# Tuning a minibinder against UPF0234 protein KDB29_00995

The binder covers a mostly helical surface of its target, UPF0234 protein KDB29_00995 from a Planctomycetota bacterium. One part of this surface presents a tryptophan, an aspartate and two basic residues. The other offers a nonpolar patch of methionine, valine and alanine, with acidic residues alongside.

Target sequence: MADSSMDIMATVDVHEVDNAWQQAVKEIGQRWDFKGKTAELEWNKAEKKVTITAADSMVLEAMLDIFKTKLAKRGINTKAMEHKSEEPAAGGAMRHIYTIIDGIPSDKAKEITKMIKAAKYKVQASIQGDVIRVTGKSRDVLQEIQQAVKDMDLPLPISFGNYK

Starting binder, 66 residues: QPRSRPLTEAEKELFLRFMRMANEQPDREGPSPETLRLMEQVFTYFGNGEHARALRIMTDYVRANQ

Backbone model:
Amino acid sequence: MADSSMDIMATVDVHEVDNAWQQAVKEIGQRWDFKGKTAELEWNKAEKKVTITAADSMVLEAMLDIFKTKLAKRGINTKAMEHKSEEPAAGGAMRHIYTIIDGIPSDKAKEITKMIKAAKYKVQASIQGDVIRVTGKSRDVLQEIQQAVKDMDLPLPISFGNYK
Amino acid sequence: QPRSRPLTEAEKELFLRFMRMANEQPDREGPSPETLRLMEQVFTYFGNGEHARALRIMTDYVRANQ
């Protein structure tokens, strides 16, 4: 039986996030429009937590753009940045907190498998930890599923791989 | 005291483009003194709620330097 398979993934290389963060911190320190203003970009690798502390919303928007640009240059889908909360900081500054999504969350995995079942594709889709394995006889059907998942426009760093 | 309103997405894009252009000086280390003054004026006008003045500065700069 010569079935084809693929994995649906939302994998992020945390080492590359660390590299993007280092590059972003360097650029933030060089920005002339930030001189004398609070502009701190923190990355906690263990918690996959990004904290931006900025003097005002304008500085915050610029810092977010810098960091997202560095992530994108390293091949990281910026949908991986999930906004979690906002809080005030000292001296009238603001703090925004994000996490980096790495792996398909279980509720999103169920949403994807439900879509695949409802569309009646002739495949088996199983949740394998933080990926979804899709197996079927037709590579064309797997490609159709890829497009259908992309069309869901989920707030995840969706990718496809591990083709067999 | 005038209060800053949230920027629209288009206004945010203009702001980010302006600041990138103003910070990127291929043959200079940093913005010219005149460009620094424009950057400071943009922050001041937004902080004072004078969004139209900030937007004009940024629009004129982007148009002249694209």
């Amino acid at each position: 039986m010569a079935d084809s398979s693929m994995d649906i993934m939302a994998t992020v290389d945390v080492h590359e996030v660390d590299n993007a963060w280092q590059q972003a911190v360097k650029e933030i320190g060089q920005r002339w429009d930030f001189k004398g203003k609070t502009a701190e970009l923190e990355w906690n690798k263990a918690e996959k937590k990004v904290t931006i502390t900025a003097a005002d919303s304008m500085v915050l928007e610029a810092m977010l753009d810098i960091f997202k640009t560095k992530l994108a240059k390293r091949g990281i889908n910026t949908k991986a940045m999930e906004h979690k909360s906002e809080e005030p900081a000292a001296g009238g500054a603001m703090r925004h907190i994000y996490t980096i999504i790495d792996g398909i969350p279980s509720d999103k995995a169920k949403e994807i498998t439900k879509m695949i079942k409802a569309a009646k594709y002739k495949v088996q889709a199983s949740i394998q930890g933080d990926v979804i394995r899709v197996t079927g006889k037709s590579r064309d059907v797997l490609q159709e599923i890829q497009q259908a998942v992309k069309d869901m426009d989920l707030p995840l760093p969706i990718s496809f791989g591990n083709y067999k | 005291q005038p209060r800053s309103r949230p920027l629209t997405e288009a206004e945010k894009e203009l702001f980010l483009r302006f600041m990138r252009m103003a910070n990127e000086q291929p043959d200079r280390e940093g913005p010219s003194p005149e460009t620094l003054r424009l950057m400071e004026q943009v922050f001041t006008y937004f902080g004072n709620g004078e969004h139209a003045r900030a937007l004009r500065i940024m629009t004129d700069y982007v148009r002249a330097n694209q």

Nothing here was measured in an experiment: structures and binding effects alike are computational predictions. Each variant carries one or more swaps in the binder and is compared with the reference, the best design so far, beginning with the starting binder.

1. The first variant combines L7->P, L16->Y and E29->Q. Loop residue L7 rests on target M58, L16 in helix 1 lies against target A62 and D65, and loop residue E29 grazes target W32. The variant is predicted to bind much more weakly and is dropped. It cannot be placed reliably on the target, so its contacts are unknown. Tyrosine may crowd the interface or proline may distort the loop, but the effects cannot be separated.

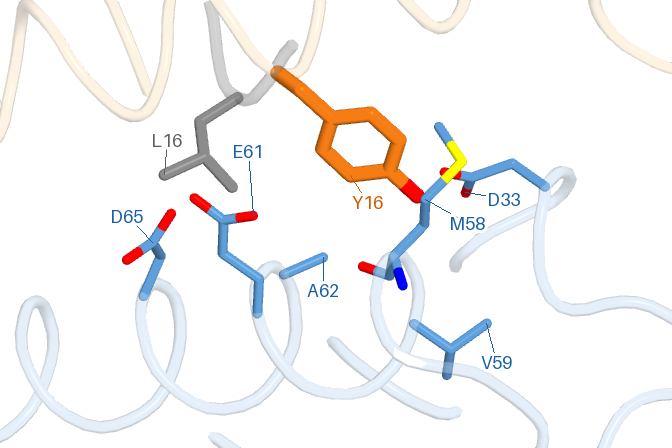
L16->Y, with the old side chain gray, the new one orange, and target D33, M58, V59, E61, A62 and D65 blue. Here and below, any dashes link polar atoms that lie close in one sampled model; the description keeps to bonds found in a majority of the models.

2. L36->F changes a helix 2 leucine that leans on target W32. The swap is predicted to weaken binding, and the reference stays. No dependable bound arrangement emerges. Possibly a rigid aromatic ring fits beside the tryptophan less easily than the smaller leucine.

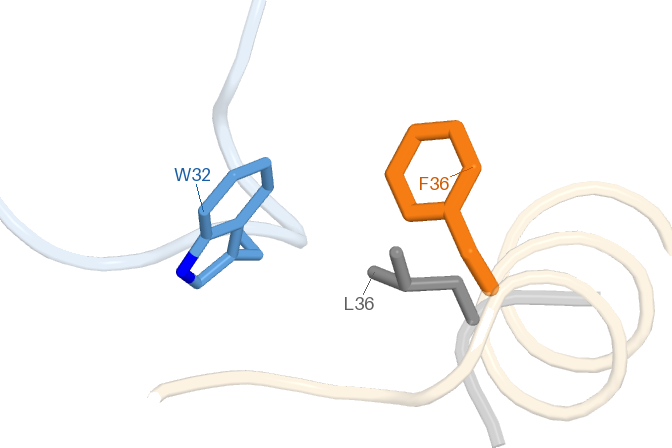
L36->F beside target W32.

3. V62->I adds one carbon to a helix 3 residue that has no lasting contact with the target. This is a predicted gain, and the variant becomes the reference. Binder I62 also stays off the target, while binder M39 now touches target W32. The effect may be indirect, through the way the binder's helices fit together.

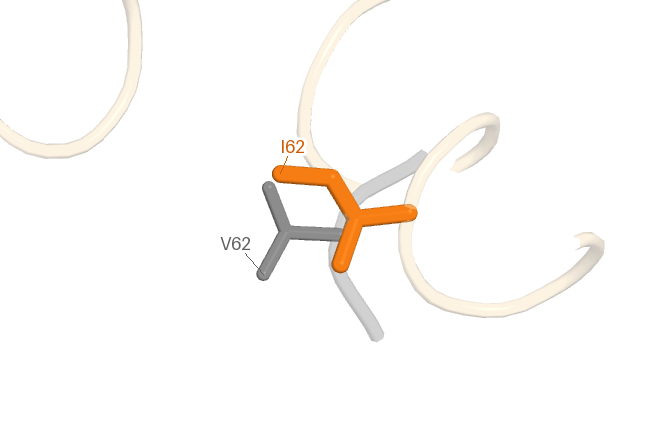
V62->I, with no target residue near enough to draw.

4. P31->W replaces a loop proline that sits against target W32. The result is a large predicted loss, so P31 stays. The binder's position on the target becomes uncertain. Proline restricts the backbone and stacks well on aromatic rings, and the much larger tryptophan probably gives up that shape and fit.

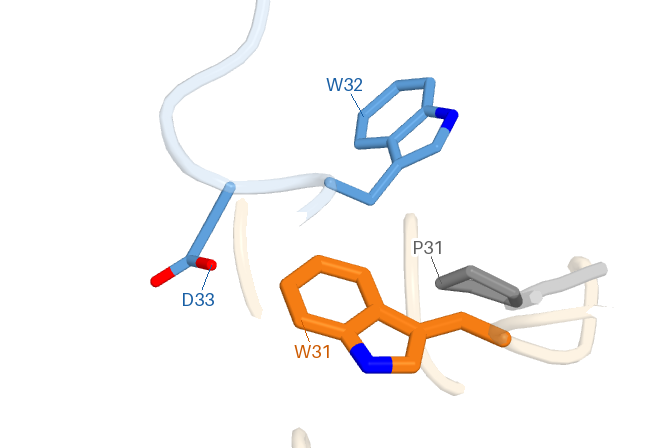
P31->W with target W32 and D33.

5. E13->Q, G30->P and L38->Q come together. E13 in helix 1 and L38 in helix 2 make no sustained target contact, while loop residue G30 only brushes target W32. The variant is predicted to bind more tightly, and all three swaps are carried forward. P30 now lies against target W32, and neither glutamine engages the target. A stiffer loop with more surface against the tryptophan is a plausible reason, though no single swap can take the credit.

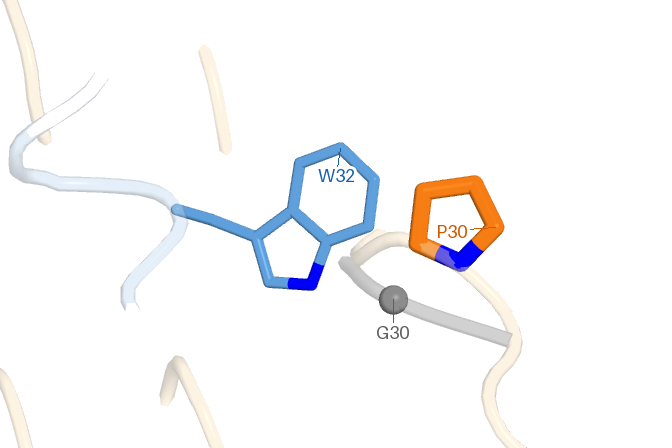
G30->P beside target W32.

6. F43->Y adds a hydroxyl to a helix 2 ring nestled among target D33, K37, D56, M58 and V59. The calculation favors it, making this the new reference. Y43 keeps all those contacts except D56 and forms a hydrogen bond to target D33. Tyrosine likely suits this mixed site because its ring covers nonpolar surface while its hydroxyl can pair with the aspartate.

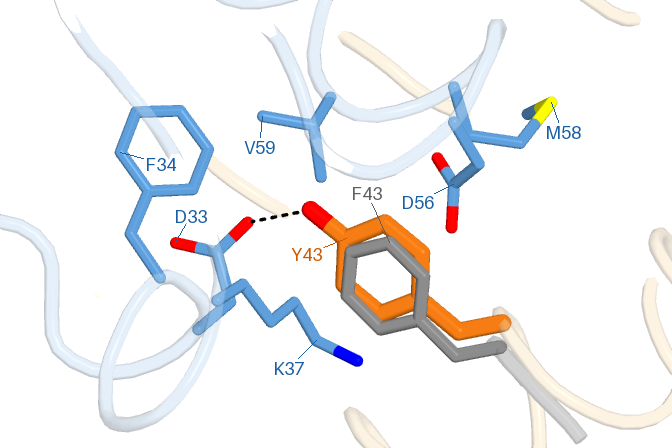
F43->Y among target D33, F34, K37, D56, M58 and V59.

7. S4->R joins two reversions, P30->G and Y43->F. Loop residue S4 has no regular target partner, P30 touches target W32, and Y43 hydrogen-bonds to target D33. The combination is predicted to bind more weakly and is set aside. R4 finds no partner, G30 only skims the tryptophan, and F43 lacks the hydrogen bond. The two diminished interactions probably outweigh new contacts from binder L36 to target W32 and from F43 to target D56.

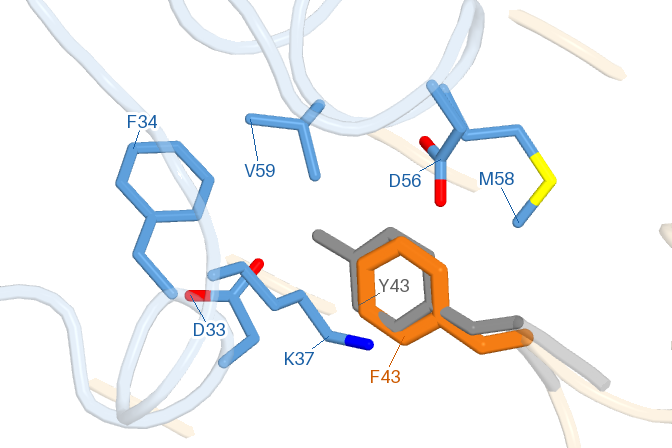
Y43->F with target D33, K37, D56, M58 and V59.

8. Y43->E puts an acid in place of the ring that spans target D33, K37, M58 and V59. The calculation disfavors it, and Y43 remains. E43 forms a salt bridge with target K37 but brings its negative charge near target D33. That repulsion and the missing ring likely cost more than the salt bridge returns.

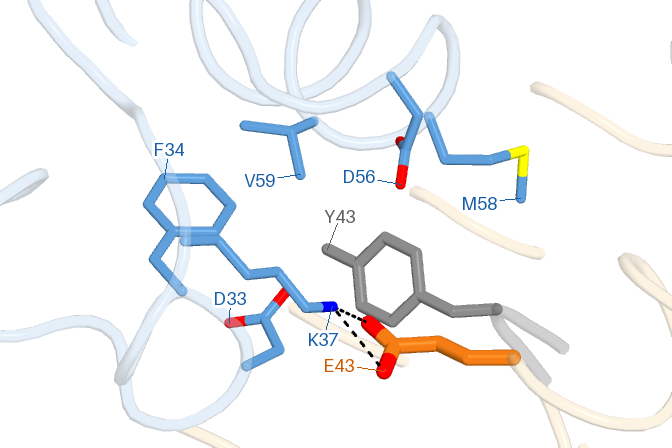
Y43->E with target D33, K37, D56, M58 and V59.

9. M21->E accompanies P30->G and Y43->F. M21 in helix 1 makes no persistent target contact, whereas P30 meets target W32 and Y43 bonds to target D33. Binding is predicted to weaken, leaving the reference unchanged. E21 stays clear of the target, G30 hardly reaches the tryptophan, and F43 keeps the ring contacts without the hydrogen bond. Binder L36 again settles against target W32, apparently without making up the difference.

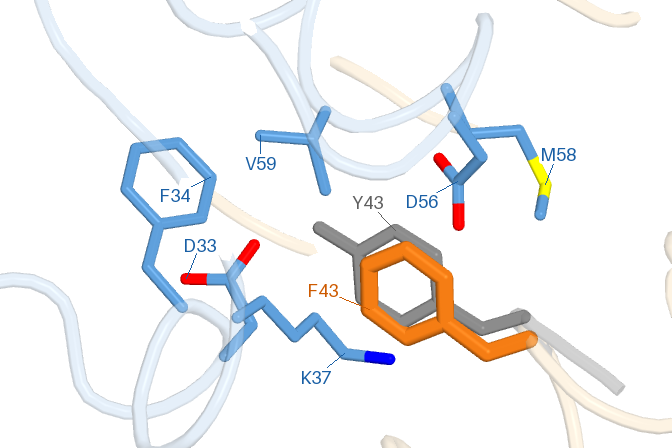
Y43->F amid target D33, F34, K37, D56, M58 and V59.

10. L36->W enlarges the helix 2 leucine, which in the current reference only grazes target W32. The outcome is a predicted loss, so leucine is kept. W36 touches both target W32 and K35, so the contacts alone do not explain the result. As with phenylalanine, a bulky ring may be awkward to accommodate here.

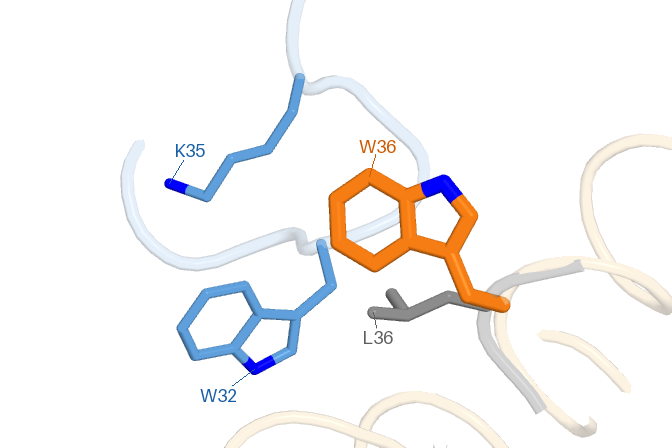
L36->W with target W32 and K35.

11. L7->V shortens the loop residue resting on target M58. It is predicted to strengthen binding and enters the reference. V7 touches the same methionine, so no new partner accounts for the change. Perhaps the compact, branched valine steadies the loop while preserving the nonpolar contact.

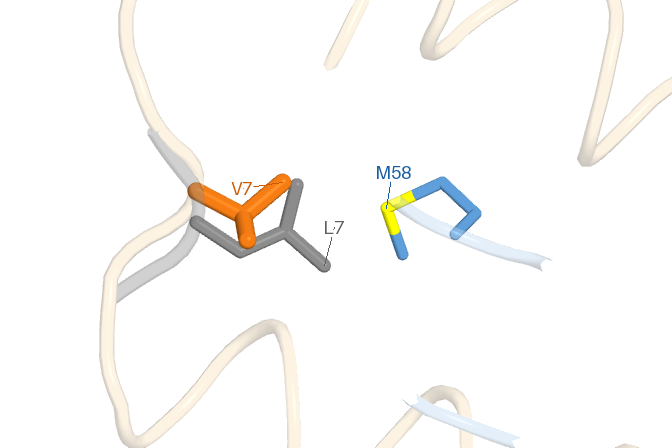
L7->V beside target M58.

12. V7->L, F15->A and Y43->T alter three residues that touch target M58, from the loop, helix 1 and helix 2 respectively. Y43 also meets target D33, K37 and V59. The variant is predicted to bind far more weakly and is discarded. L7 just brushes target S57, A15 still reaches target M58, and T43 contacts only target D56. Binder M19 shifts from target D33 to M58 and A62, while binder N23 leans on that aspartate. Removing two rings probably hollows out the interface, though each swap's share is unknown.

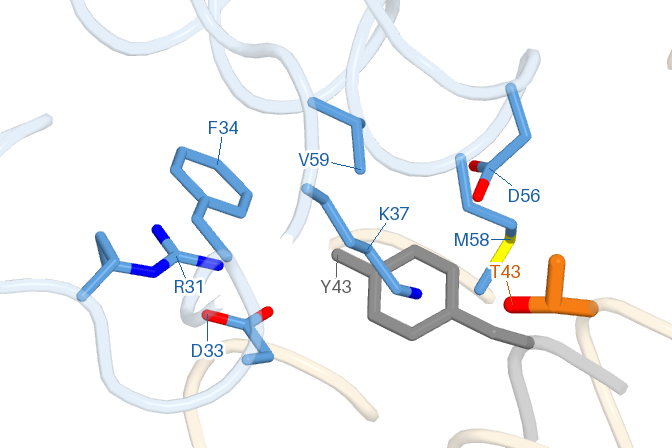
Y43->T with target D33, K37, D56, M58 and V59.

13. F15->L trades the helix 1 ring on target M58 for a smaller aliphatic side chain. The predicted loss is large, and F15 stays. L15 still touches the methionine, so contact alone seems insufficient. Aromatic faces interact well with methionine sulfur, and leucine may offer neither that chemistry nor enough surface.

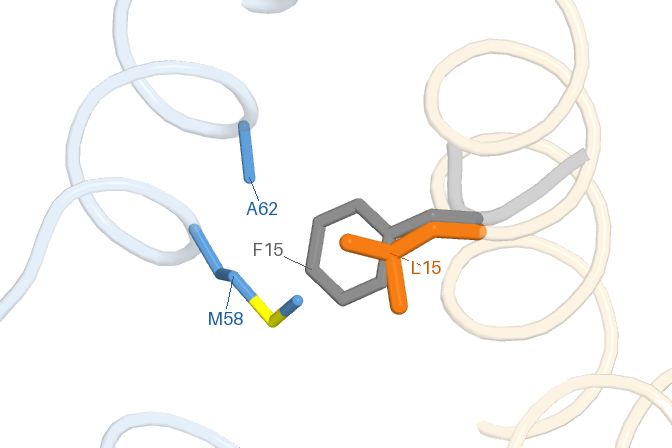
F15->L with target M58 and A62.

14. Y43->F, now alone, removes the hydroxyl from the residue bonded to target D33. The swap is disfavored by the calculation, and tyrosine is retained. F43 touches the same four target residues without the hydrogen bond, and binder M39 picks up target W32. This single change supports the inference that the hydroxyl itself matters.

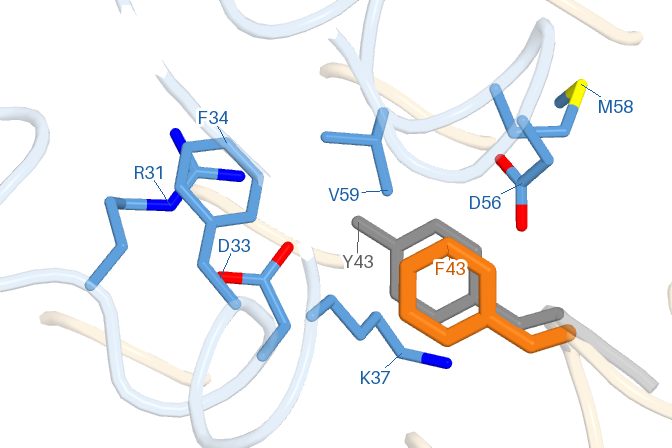
Y43->F with target R31, D33, K37, M58 and V59.

15. K12->L replaces a helix 1 lysine that lies along target E61 and forms a salt bridge with it. Predicted binding is about the same, and the reference keeps K12. L12 maintains the contact without the charge pair, suggesting that this salt bridge adds little, perhaps because water competes for both charges.

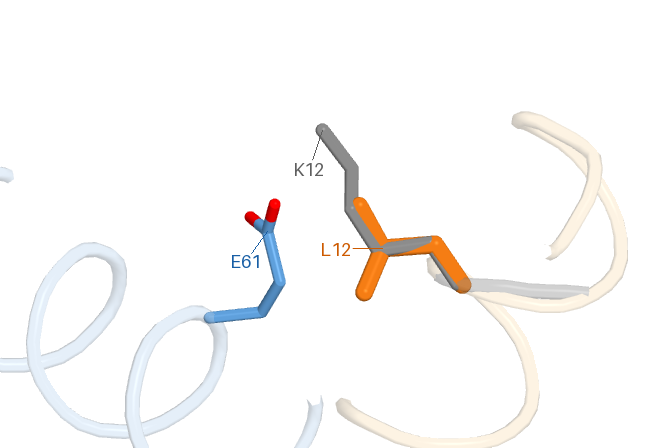
K12->L beside target E61.

16. L16->V, M19->R and E29->V are combined. In helix 1, L16 touches target A62 and D65, and M19 touches target D33; loop residue E29 skims target W32. The calculation strongly disfavors the variant, and the reference stands. V16 keeps only target D65, and V29 has no stable contact. R19 forms a salt bridge with target D33 and touches A62, but nears the target's positive R31. Binder N23 loses its hydrogen bonds to target D33 and the W32 backbone, and binder P30 leaves W32. This disruption likely outweighs new contacts from binder F15 to target E61 and A62 and from binder L36 to target W32, although no one swap can be blamed.

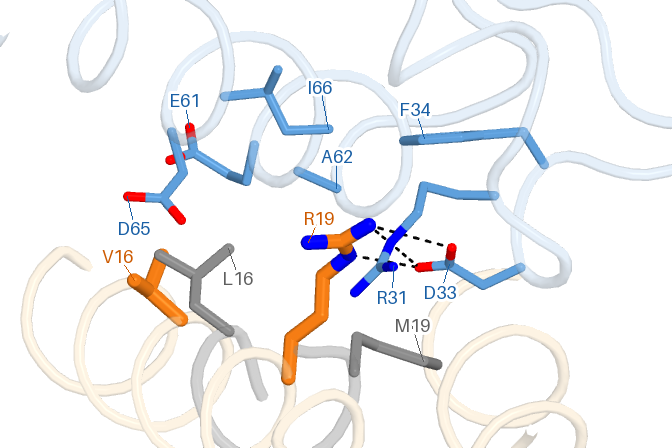
M19->R and L16->V with target R31, D33, F34, E61, A62, D65 and I66.

The best design overall is variant 11, which carries L7->V, E13->Q, G30->P, L38->Q, F43->Y and V62->I. It is predicted to bind much more tightly than the starting binder, and its interface is modelled with confidence.

Final binder: QPRSRPVTEAEKQLFLRFMRMANEQPDREPPSPETLRQMEQVYTYFGNGEHARALRIMTDYIRANQ

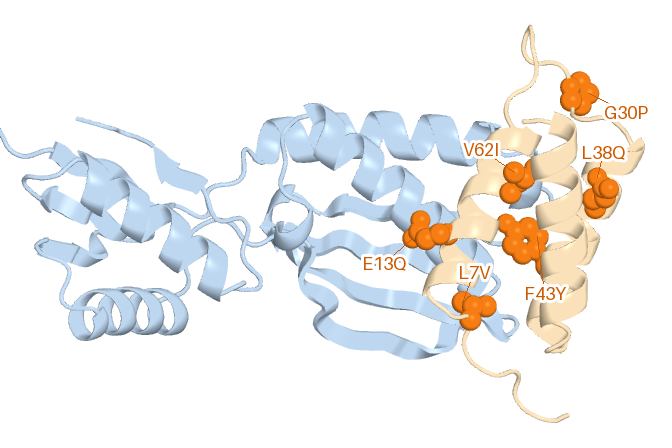
The final complex, with the target pale blue, the binder pale orange, and side chains that differ from the start as orange spheres.

Against this target, the predictions favor surrounding target M58 with binder V7, F15, Y43 and F46. Position 7 does better with valine than leucine, position 15 favors an aromatic ring, and position 43 favors a ring that can also hydrogen-bond to target D33. At target W32 they favor compact loop prolines, with clearer evidence for binder P31 than for P30, which never changes alone. Away from the interface, isoleucine is preferred to valine at binder position 62.

The modelled interface also includes binder N23 bonding to target D33 and the W32 backbone, binder M19 and M39 against target D33, and binder L16 against target A62 and D65, none of them tested singly. Binder K12, R20 and E40 form salt bridges with target E61, D65 and K37 respectively, and the first appears dispensable. The predictions argue against bulky aromatics at binder positions 31 and 36, against removing the rings at 15 and 43, and against an acid at 43, next to target D33.